# Side-chain replacements in a minibinder against RaiA

The target is the ribosome-associated translation inhibitor RaiA from Xianfuyuplasma coldseepsis.

Target sequence: MMRVQVRGKNGFQVTRAIEQYAVDKLEKIERYFREELDAYVVCKVYNDHHKVEVTIPTKYYTMRAEVGNPDMYGAIDLTIDKLESQIRKHKAKITRSLQKRDGVKDIFHEDLDIEALERELVHQPVRTKLIELDELSDEEAITALEMLGHDFFVYKNDLTKQVHVVYLRNDGKYGIIQTQ

Starting binder: SAQAQAALAMTIAIEAIKTGEVRDMEDMRSLLRAGEKYMRMYRLEGDPELRRLLNELRREVARNA

Predicted complex (target, then binder):
């Protein structure tokens, strides 16, 4: 049901065991949704710890979490637990927003900023969780594009400090538009 | 947000095509395909601003064909 891509970064070679472990653990997340989901897992190794980043785009927002651990399997567990916690949090916010919208449209102007909640449920978690708003190298931006499953990706380049767009060409290579 | 990302990416692509920074037809078609895919992925085809931007990108690519 869930389509999972697992990639390594910083020289980490993703083994079949790591890939299968991530797939199996992501089944916990799959049960919350009725539609087929894409999950993008990036396993990063550092001298003294491992980090796992998981990004799952959905119809309404993109979920993302990143957690470190001395052990790669532990990093996977903790990251998926964090995603599950975020899902429960989002479900409660969506339910509260829908109740307010359906029954009390008149209160938009005073007691509850429904548009702010919709931004939080639809836009702000995406903006907060998406790497494309952070400063990235071109190589990191390509990784983010692949993790999100996009064919273009907007980021701030860490050298030029300007907004760039990286995109996937039909020949499988990448292009970059630099802004001034 | 998905809406803001799409708008910014397509705006940048349109300007790059207009200024000649992107001249290769394969690049232009790739950028158009990327915008179309993004709109479908996030179900943004009904957004009037994004639809306007996508149509403008289509026109710029067509002008260079």
């Amino acid at each position: 049901m869930m389509r999972v891509q697992v990639r390594g970064k910083n020289g980490f070679q993703v083994t079949r065991a790591i890939e299968q472990y991530a797939v199996d653990k992501l089944e916990k997340i799959e049960r919350y949704f009725r539609e087929e989901l894409d999950a993008y897992v990036v396993c990063k190794v550092y001298n003294d710890h491992h980090k796992v980043e998981v990004t799952i785009p959905t119809k309404y927002y993109t979920m993302r979490a990143e957690v470190g651990n001395p052990d790669m399997y532990g990093a996977i567990d903790l990251t998926i637990d964090k995603l599950e916690s975020q899902i429960r949090k989002h479900k409660a916010k969506i339910t509260r927003s829908l109740q307010k919208r359906d029954g009390v449209k008149d209160i938009f102007h005073e007691d509850l900023d429904i548009e702010a909640l919709e931004r939080e449920l639809v836009h702000q978690p995406v903006r907060t969780k998406l790497i494309e708003l952070d400063e990235l190298s071109d190589e990191e931006a390509i990784t983010a594009l692949e993790m999100l499953g996009h064919d273009f990706f907007v980021y701030k380049n860490d050298l030029t400090k300007q907004v760039h767009v990286v995109y996937l060409r039909n020949d499988g290579k990448y292009g970059i538009i630099q802004t001034q | 947000s998905a809406q803001a990302q799409a708008a910014l990416a397509m705006t940048i692509a349109i300007e790059a095509i207009k200024t000649g920074e992107v001249r290769d037809m394969e690049d232009m078609r790739s950028l158009l395909r990327a915008g179309e895919k993004y709109m479908r992925m996030y179900r943004l085809e009904g957004d009037p601003e994004l639809r306007r931007l996508l149509n403008e990108l289509r026109r710029e690519v067509a002008r260079n064909a």

Every structure and outcome here is a computed prediction, not a laboratory measurement.

1. The first design changes binder alanine 2, a first-helix residue with no steady target contact, to leucine. Predicted affinity rises. Leu2 makes no steady contact either, so the interface does not explain the gain. This design becomes the parent, the best so far, on which subsequent replacements are made and judged.

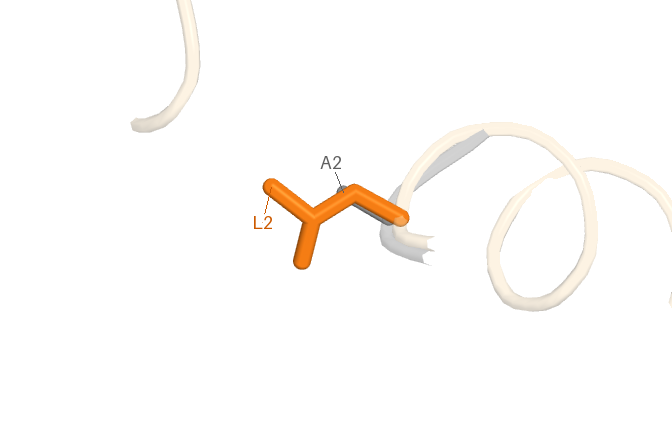
Alanine 2 to leucine with the binders superposed, old side chain gray and new orange; target residues, blue in other close-ups, are too distant to draw. Only one of the repeated predictions is pictured each time, with dashes for its possible hydrogen bonds; the text counts only contacts that most of the models share.

2. In the binder's second helix, serine 30, which rests on target Tyr167, changes to lysine; loop arginine 43, near target Lys9, changes to threonine. The modelled grip loosens greatly. Lys30 lies against target Arg169 and Asn170, the binder shifts, and its Asp27 loses a hydrogen bond to Tyr167. A long cation beside Arg169 may be unfavorable, though neither replacement is isolated.

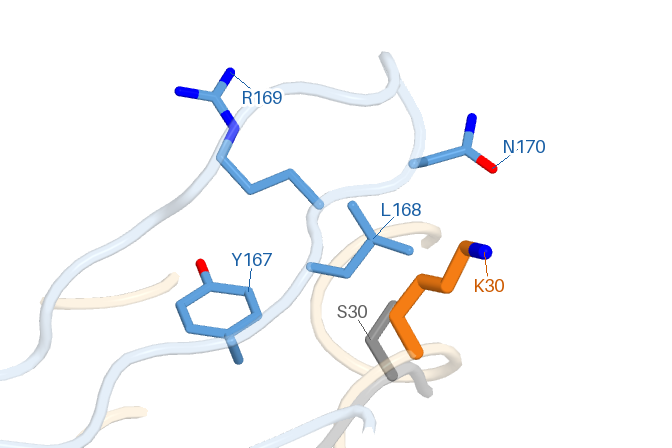
Serine 30 to lysine, with target Tyr167, Leu168, Arg169 and Asn170.

3. Binder leucine 31, packed against target Tyr167 and Ile177, changes to glutamate, together with arginine 43 to glutamine. The binder is predicted to hold on far more loosely than the parent. No reliable placement emerges. Burying a carboxylate against hydrophobic side chains is a plausible cause, but Gln43 may contribute.

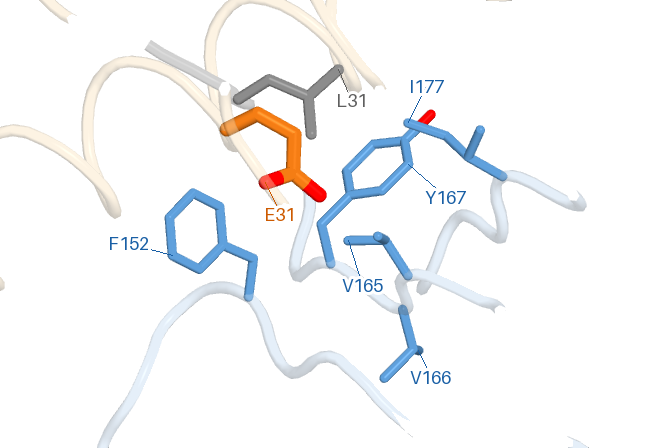
Leucine 31 to glutamate on the parent's pose, with target Phe152, Val165, Tyr167 and Ile177.

4. Valine 22, in the binder loop that touches target Ile177, changes to isoleucine. This leaves the binder about as potent in predicted binding, and the parent stays. Ile22 meets the same residue, suggesting that either branched hydrocarbon serves.

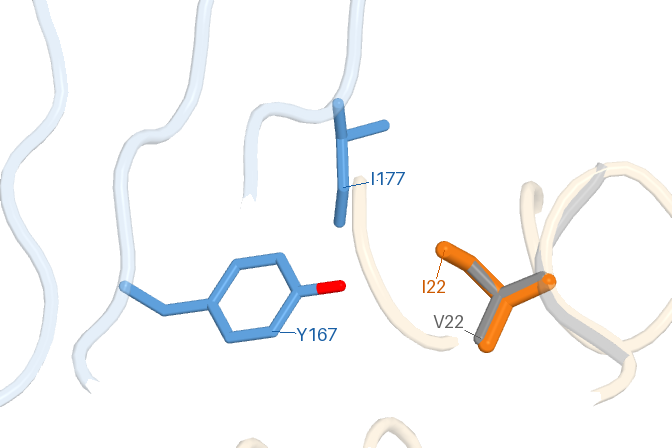
Valine 22 to isoleucine, superposed, with target Tyr167 and Ile177.

5. The binder's first helix receives alanine 4 to aspartate and isoleucine 12 to glutamine. Ala4 touches target Ile131, while Ile12 sits on target Val165, Ile177 and Thr179. With both applied, predicted binding is reduced. Asp4 has no steady partner, and Gln12 lies on target Val163 and Val165, leaving Ile177 and Thr179. Both put polar groups at largely nonpolar sites, so either could be responsible.

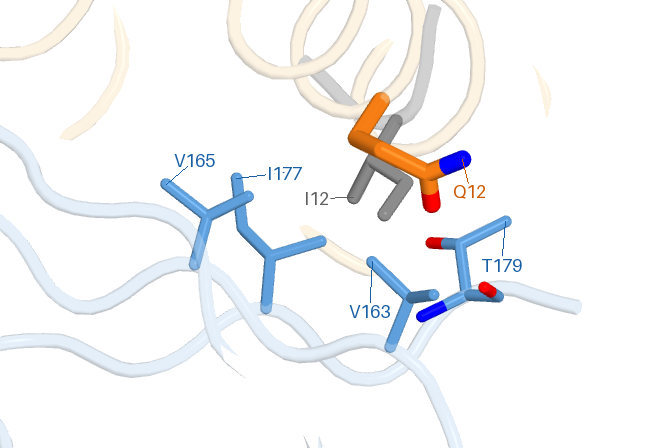
Isoleucine 12 to glutamine, with target Val163, Val165, Ile177 and Thr179.

6. Binder isoleucine 12 changes to phenylalanine alone, at the same site on the target's strands. The prediction marks this design as probably looser than the parent. The ring reaches target Val163, Val165 and Thr179 but misses Ile177, and the binder moves. Hydrophobicity alone seems insufficient; shape apparently matters too.

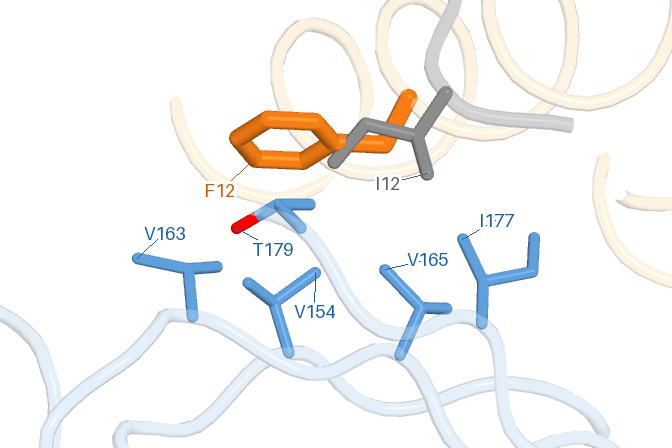
Isoleucine 12 to phenylalanine, with target Val163, Val165, Ile177 and Thr179.

7. Tyrosine 38, on the binder's second helix against target His150 and Phe152, changes to leucine. Computed affinity hardly moves, and the parent is kept. Leu38 covers the same residues, which suggests that neither the hydroxyl nor the aromatic ring is essential.

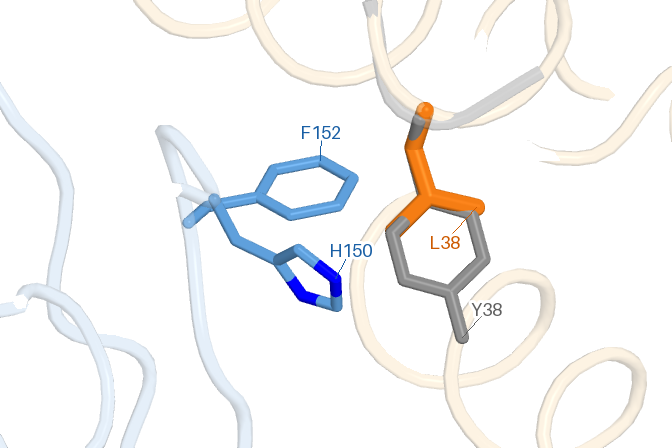
Tyrosine 38 to leucine, with target His150 and Phe152.

8. Binder glycine 35, a second-helix residue that grazes target Phe152, changes to aspartate. The predicted grip weakens sharply. Asp35 still only brushes the ring, but the binder repositions: despite new contacts elsewhere, its Ala4, Met10 and Ala16 leave target Ile131, Phe152 and Ile177, respectively. There is probably little room for a charged side chain here.

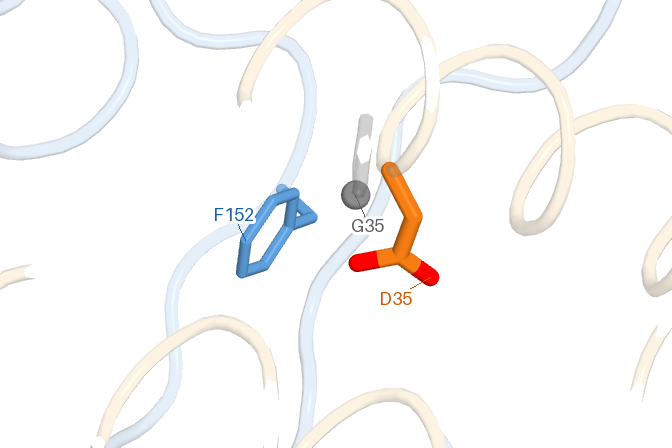
Glycine 35 to aspartate, with target Phe152.

9. Binder serine 30, against target Tyr167, changes to glutamine alone. The model has the binder holding on much more loosely than the parent. Gln30 lies on target Arg169 and Asn170 and hydrogen-bonds to the latter, while binder Glu26 loses its own bond to Asn170. Since neutral glutamine abandons Tyr167 as lysine did, length may matter more than charge.

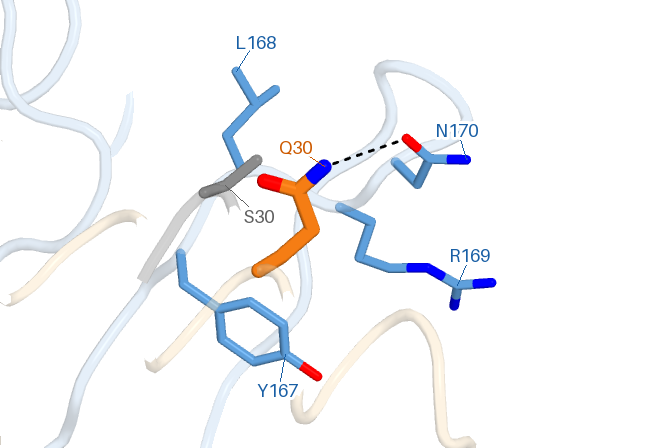
Serine 30 to glutamine, with target Tyr167, Leu168, Arg169 and Asn170.

10. This design pairs binder glutamate 21 to aspartate with aspartate 27 to asparagine. Glu21, in the loop, skims target Ile177 and Gln178; Asp27 hydrogen-bonds to target Tyr167 and forms a salt bridge with Arg169. The pair renders the binder far less potent in predicted binding. Asp21 has no steady contact, and the pose changes. Asn27 hydrogen-bonds to both Tyr167 and Arg169 but lacks the charge for a salt bridge, a likely though unisolated cost.

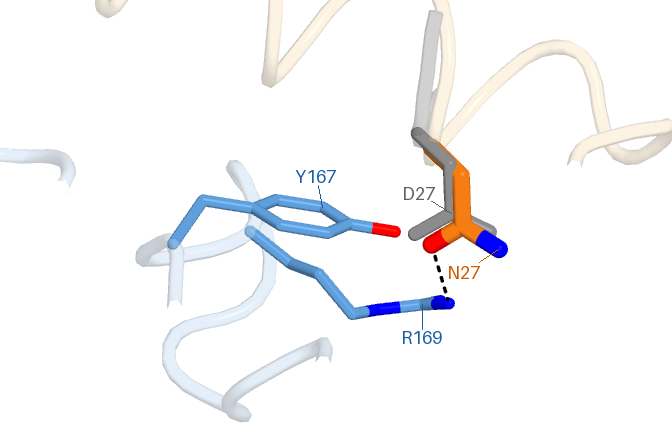
Aspartate 27 to asparagine, with target Tyr167 and Arg169.

11. Binder valine 22 to isoleucine, beside target Ile177, returns with glutamate 26 to leucine. In the parent, Glu26 touches and hydrogen-bonds to target Asn170. Predicted binding is enhanced, and this design becomes the parent. Ile22 keeps its contact, while Leu26 spreads across target Arg169, Asn170 and Asp171. As Ile22 alone made little difference, Leu26 probably supplies the gain, perhaps by covering this loop without bringing negative charge near Asp171.

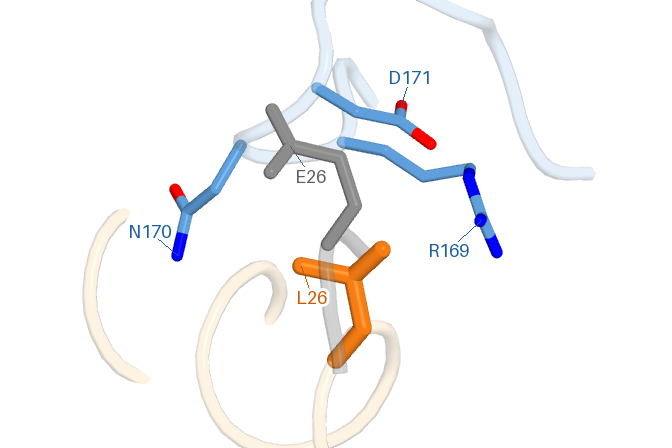
Glutamate 26 to leucine, with target Arg169, Asn170 and Asp171.

12. Binder leucine 31, on target Tyr167 and Ile177, changes to alanine, and tyrosine 38, on target His150 and Phe152, to phenylalanine. The result is flagged as probably far looser than the parent. The model finds no dependable pose. Since position 38 tolerated leucine, suspicion falls on Ala31, which would leave a hydrophobic gap, although it is not tested alone.

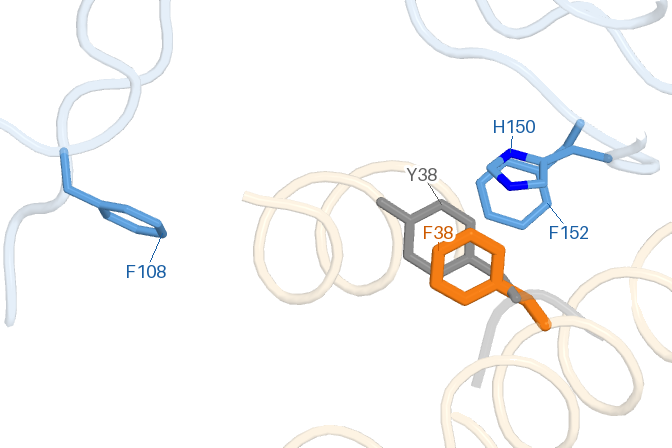
Tyrosine 38 to phenylalanine, with target Phe108, His150 and Phe152.

13. Binder glutamine 5, which brushes target Ile131 and Val154, changes to proline, and glutamate 21, which brushes target Ile177 and Gln178, to glutamine. Predicted affinity moves upward, making this the new parent. In an adjusted pose, Pro5 packs against Ile131 and Gln21 hydrogen-bonds to the backbone of Gln178. Proline offers a nonpolar ring and is often tolerated near a helix's start, but either replacement could account for the gain.

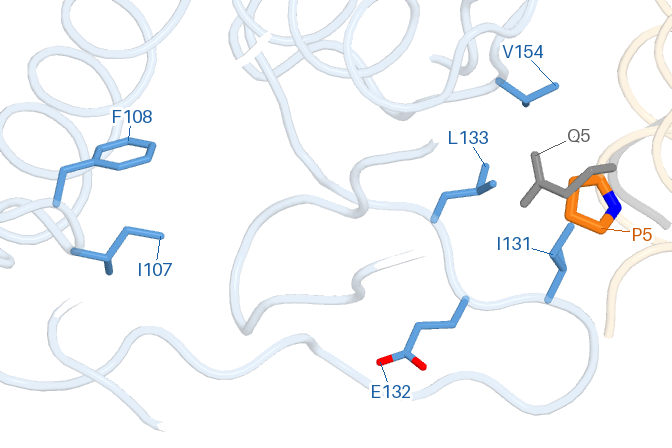
Glutamine 5 to proline, with target residues including Ile131, Leu133 and Val154.

14. Binder arginine 33 changes to lysine and arginine 43 to leucine. Arg33 forms a salt bridge with target Asp151 and hydrogen-bonds to Asn170 and the Leu168 backbone; Arg43 grazes target Asn10, Lys44 and Tyr46. The modelled grip neither tightens nor loosens appreciably, and the parent stays. Lys33 merely skims Asn170, whereas Leu43 settles on target Arg7, Tyr40 and Val42, and binder Leu2 also reaches Tyr40. New packing may offset the lost polar network, or that network may matter less than it appears.

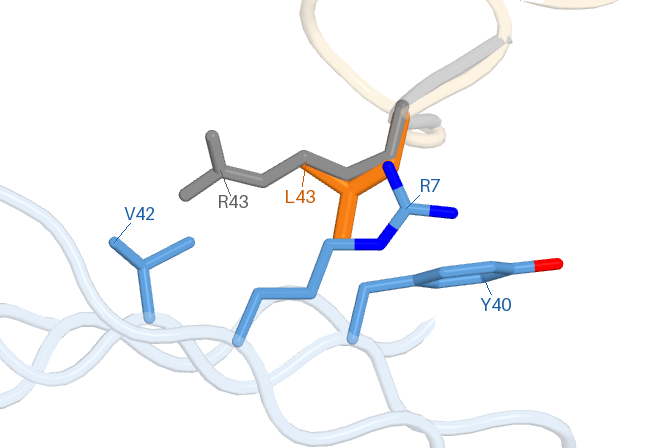
Arginine 43 to leucine, superposed, with target Arg7, Tyr40 and Val42.

15. Binder isoleucine 12, on target Val165, Ile177 and Thr179, changes to valine. The binder is expected to hold on about as tightly as the parent, which is retained. Val12 keeps these partners, although binder Pro5 slips off target Ile131. Unlike glutamine and phenylalanine, valine preserves the compact, branched shape this site seems to prefer.

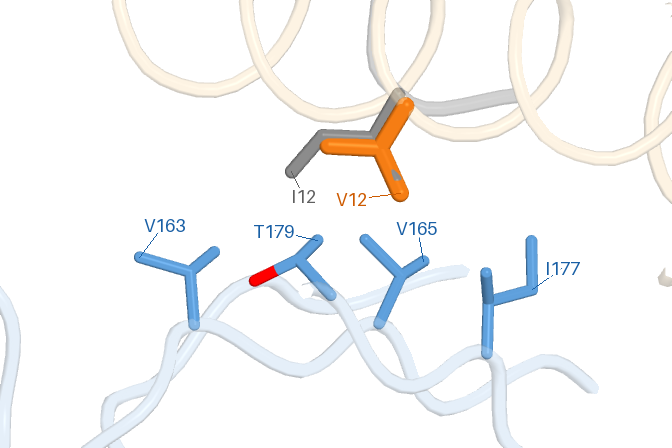
Isoleucine 12 to valine, with target Val163, Val165, Ile177 and Thr179.

16. Binder alanine 9, against target Phe152 and Val165, changes to valine, and leucine 26, across target Arg169 to Asp171, to aspartate. These replacements lower predicted binding potency. Asp26 has only glancing contact with that loop. Val9 adds target Val154, but binder Pro5, Leu8 and Met10 lose target Ile131, Leu133 and Phe152, respectively. Valine may wedge the helix outward, though the lost leucine could matter as much.

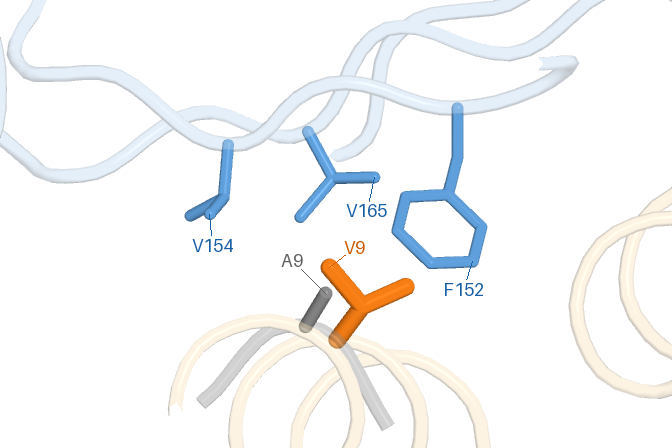
Alanine 9 to valine, with target Phe152, Val154 and Val165.

17. Binder isoleucine 12 changes to arginine and leucine 26 to glutamate, replacing the residues that cover the target's Ile177 patch and Asn170 loop. With these applied, computed binding is greatly reduced. Arg12 retains target Val165 and Thr179 but not Ile177, and Glu26 scarcely meets Arg169 and Asn170. Binder Met10 and Ala16 also lose their packing. A long, charged residue probably fits position 12 poorly, while Glu26 undoes an apparent earlier gain.

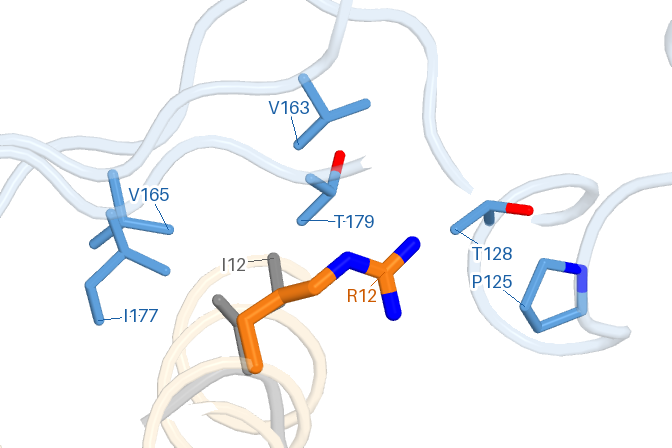
Isoleucine 12 to arginine, with target residues including Val163, Val165, Ile177 and Thr179.

18. Binder leucine 8, spanning target Ile131, Leu133 and Val154, changes to threonine, alongside alanine 9 to valine beside target Phe152 and Val165. The prediction is for probably looser binding than the parent's. Thr8 reaches only Val154; Val9 keeps alanine's partners. Binder Pro5 leaves Ile131, and Met10 and Ala34 leave Phe152. Both designs containing Val9 lose the Pro5 and Met10 contacts, hinting at crowding, but the shorter, more polar Thr8 may also be costly.

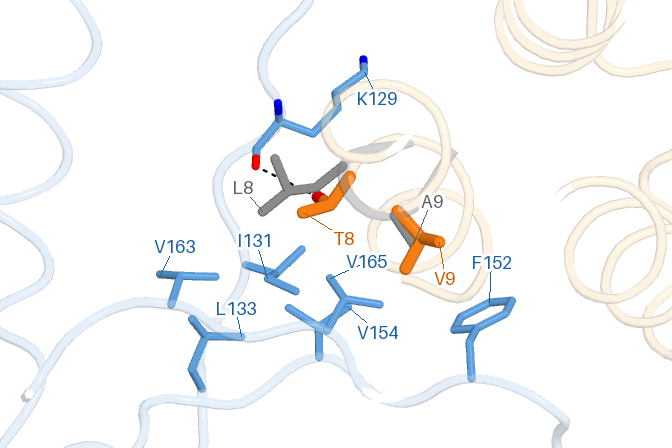
Leucine 8 to threonine and alanine 9 to valine, with target residues including Ile131, Leu133, Phe152, Val154 and Val165.

Design 13 is the best overall, with a confidently modelled interface and far better predicted binding than the start. It carries alanine 2 to leucine, glutamine 5 to proline, glutamate 21 to glutamine, valine 22 to isoleucine and glutamate 26 to leucine.

Final binder: SLQAPAALAMTIAIEAIKTGQIRDMLDMRSLLRAGEKYMRMYRLEGDPELRRLLNELRREVARNA

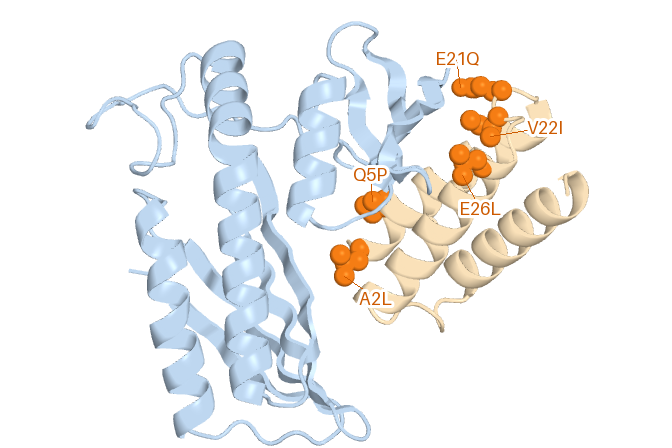
The final complex, target pale blue and binder pale orange, with side chains that differ from the start as orange spheres.

The predictions favor close-fitting nonpolar side chains over the target's strands and neighboring loop. On the binder, this means isoleucine or valine at 12 and 22, near target Ile177, and tyrosine or leucine at 38, over target His150 and Phe152. Evidence from paired replacements also supports leucine at 8, by target Ile131, Leu133 and Val154, and at 31, by target Tyr167 and Ile177. Binder positions 30, 35 and probably 9 are best kept small, as serine, glycine and alanine.

Around the target's Arg169 to Asp171 loop, the predictions favor binder Leu26 for coverage and probably Asp27 for its salt bridge. Binder Pro5 and Gln21 are favored as a pair, while the need for Arg33 remains unresolved. They disfavor large or polar residues at binder position 12, long ones at 30, aspartate at 35, acids at 26, and shrinking or charging Leu31. A replacement that gains a contact can still be unfavorable if neighboring residues lose theirs.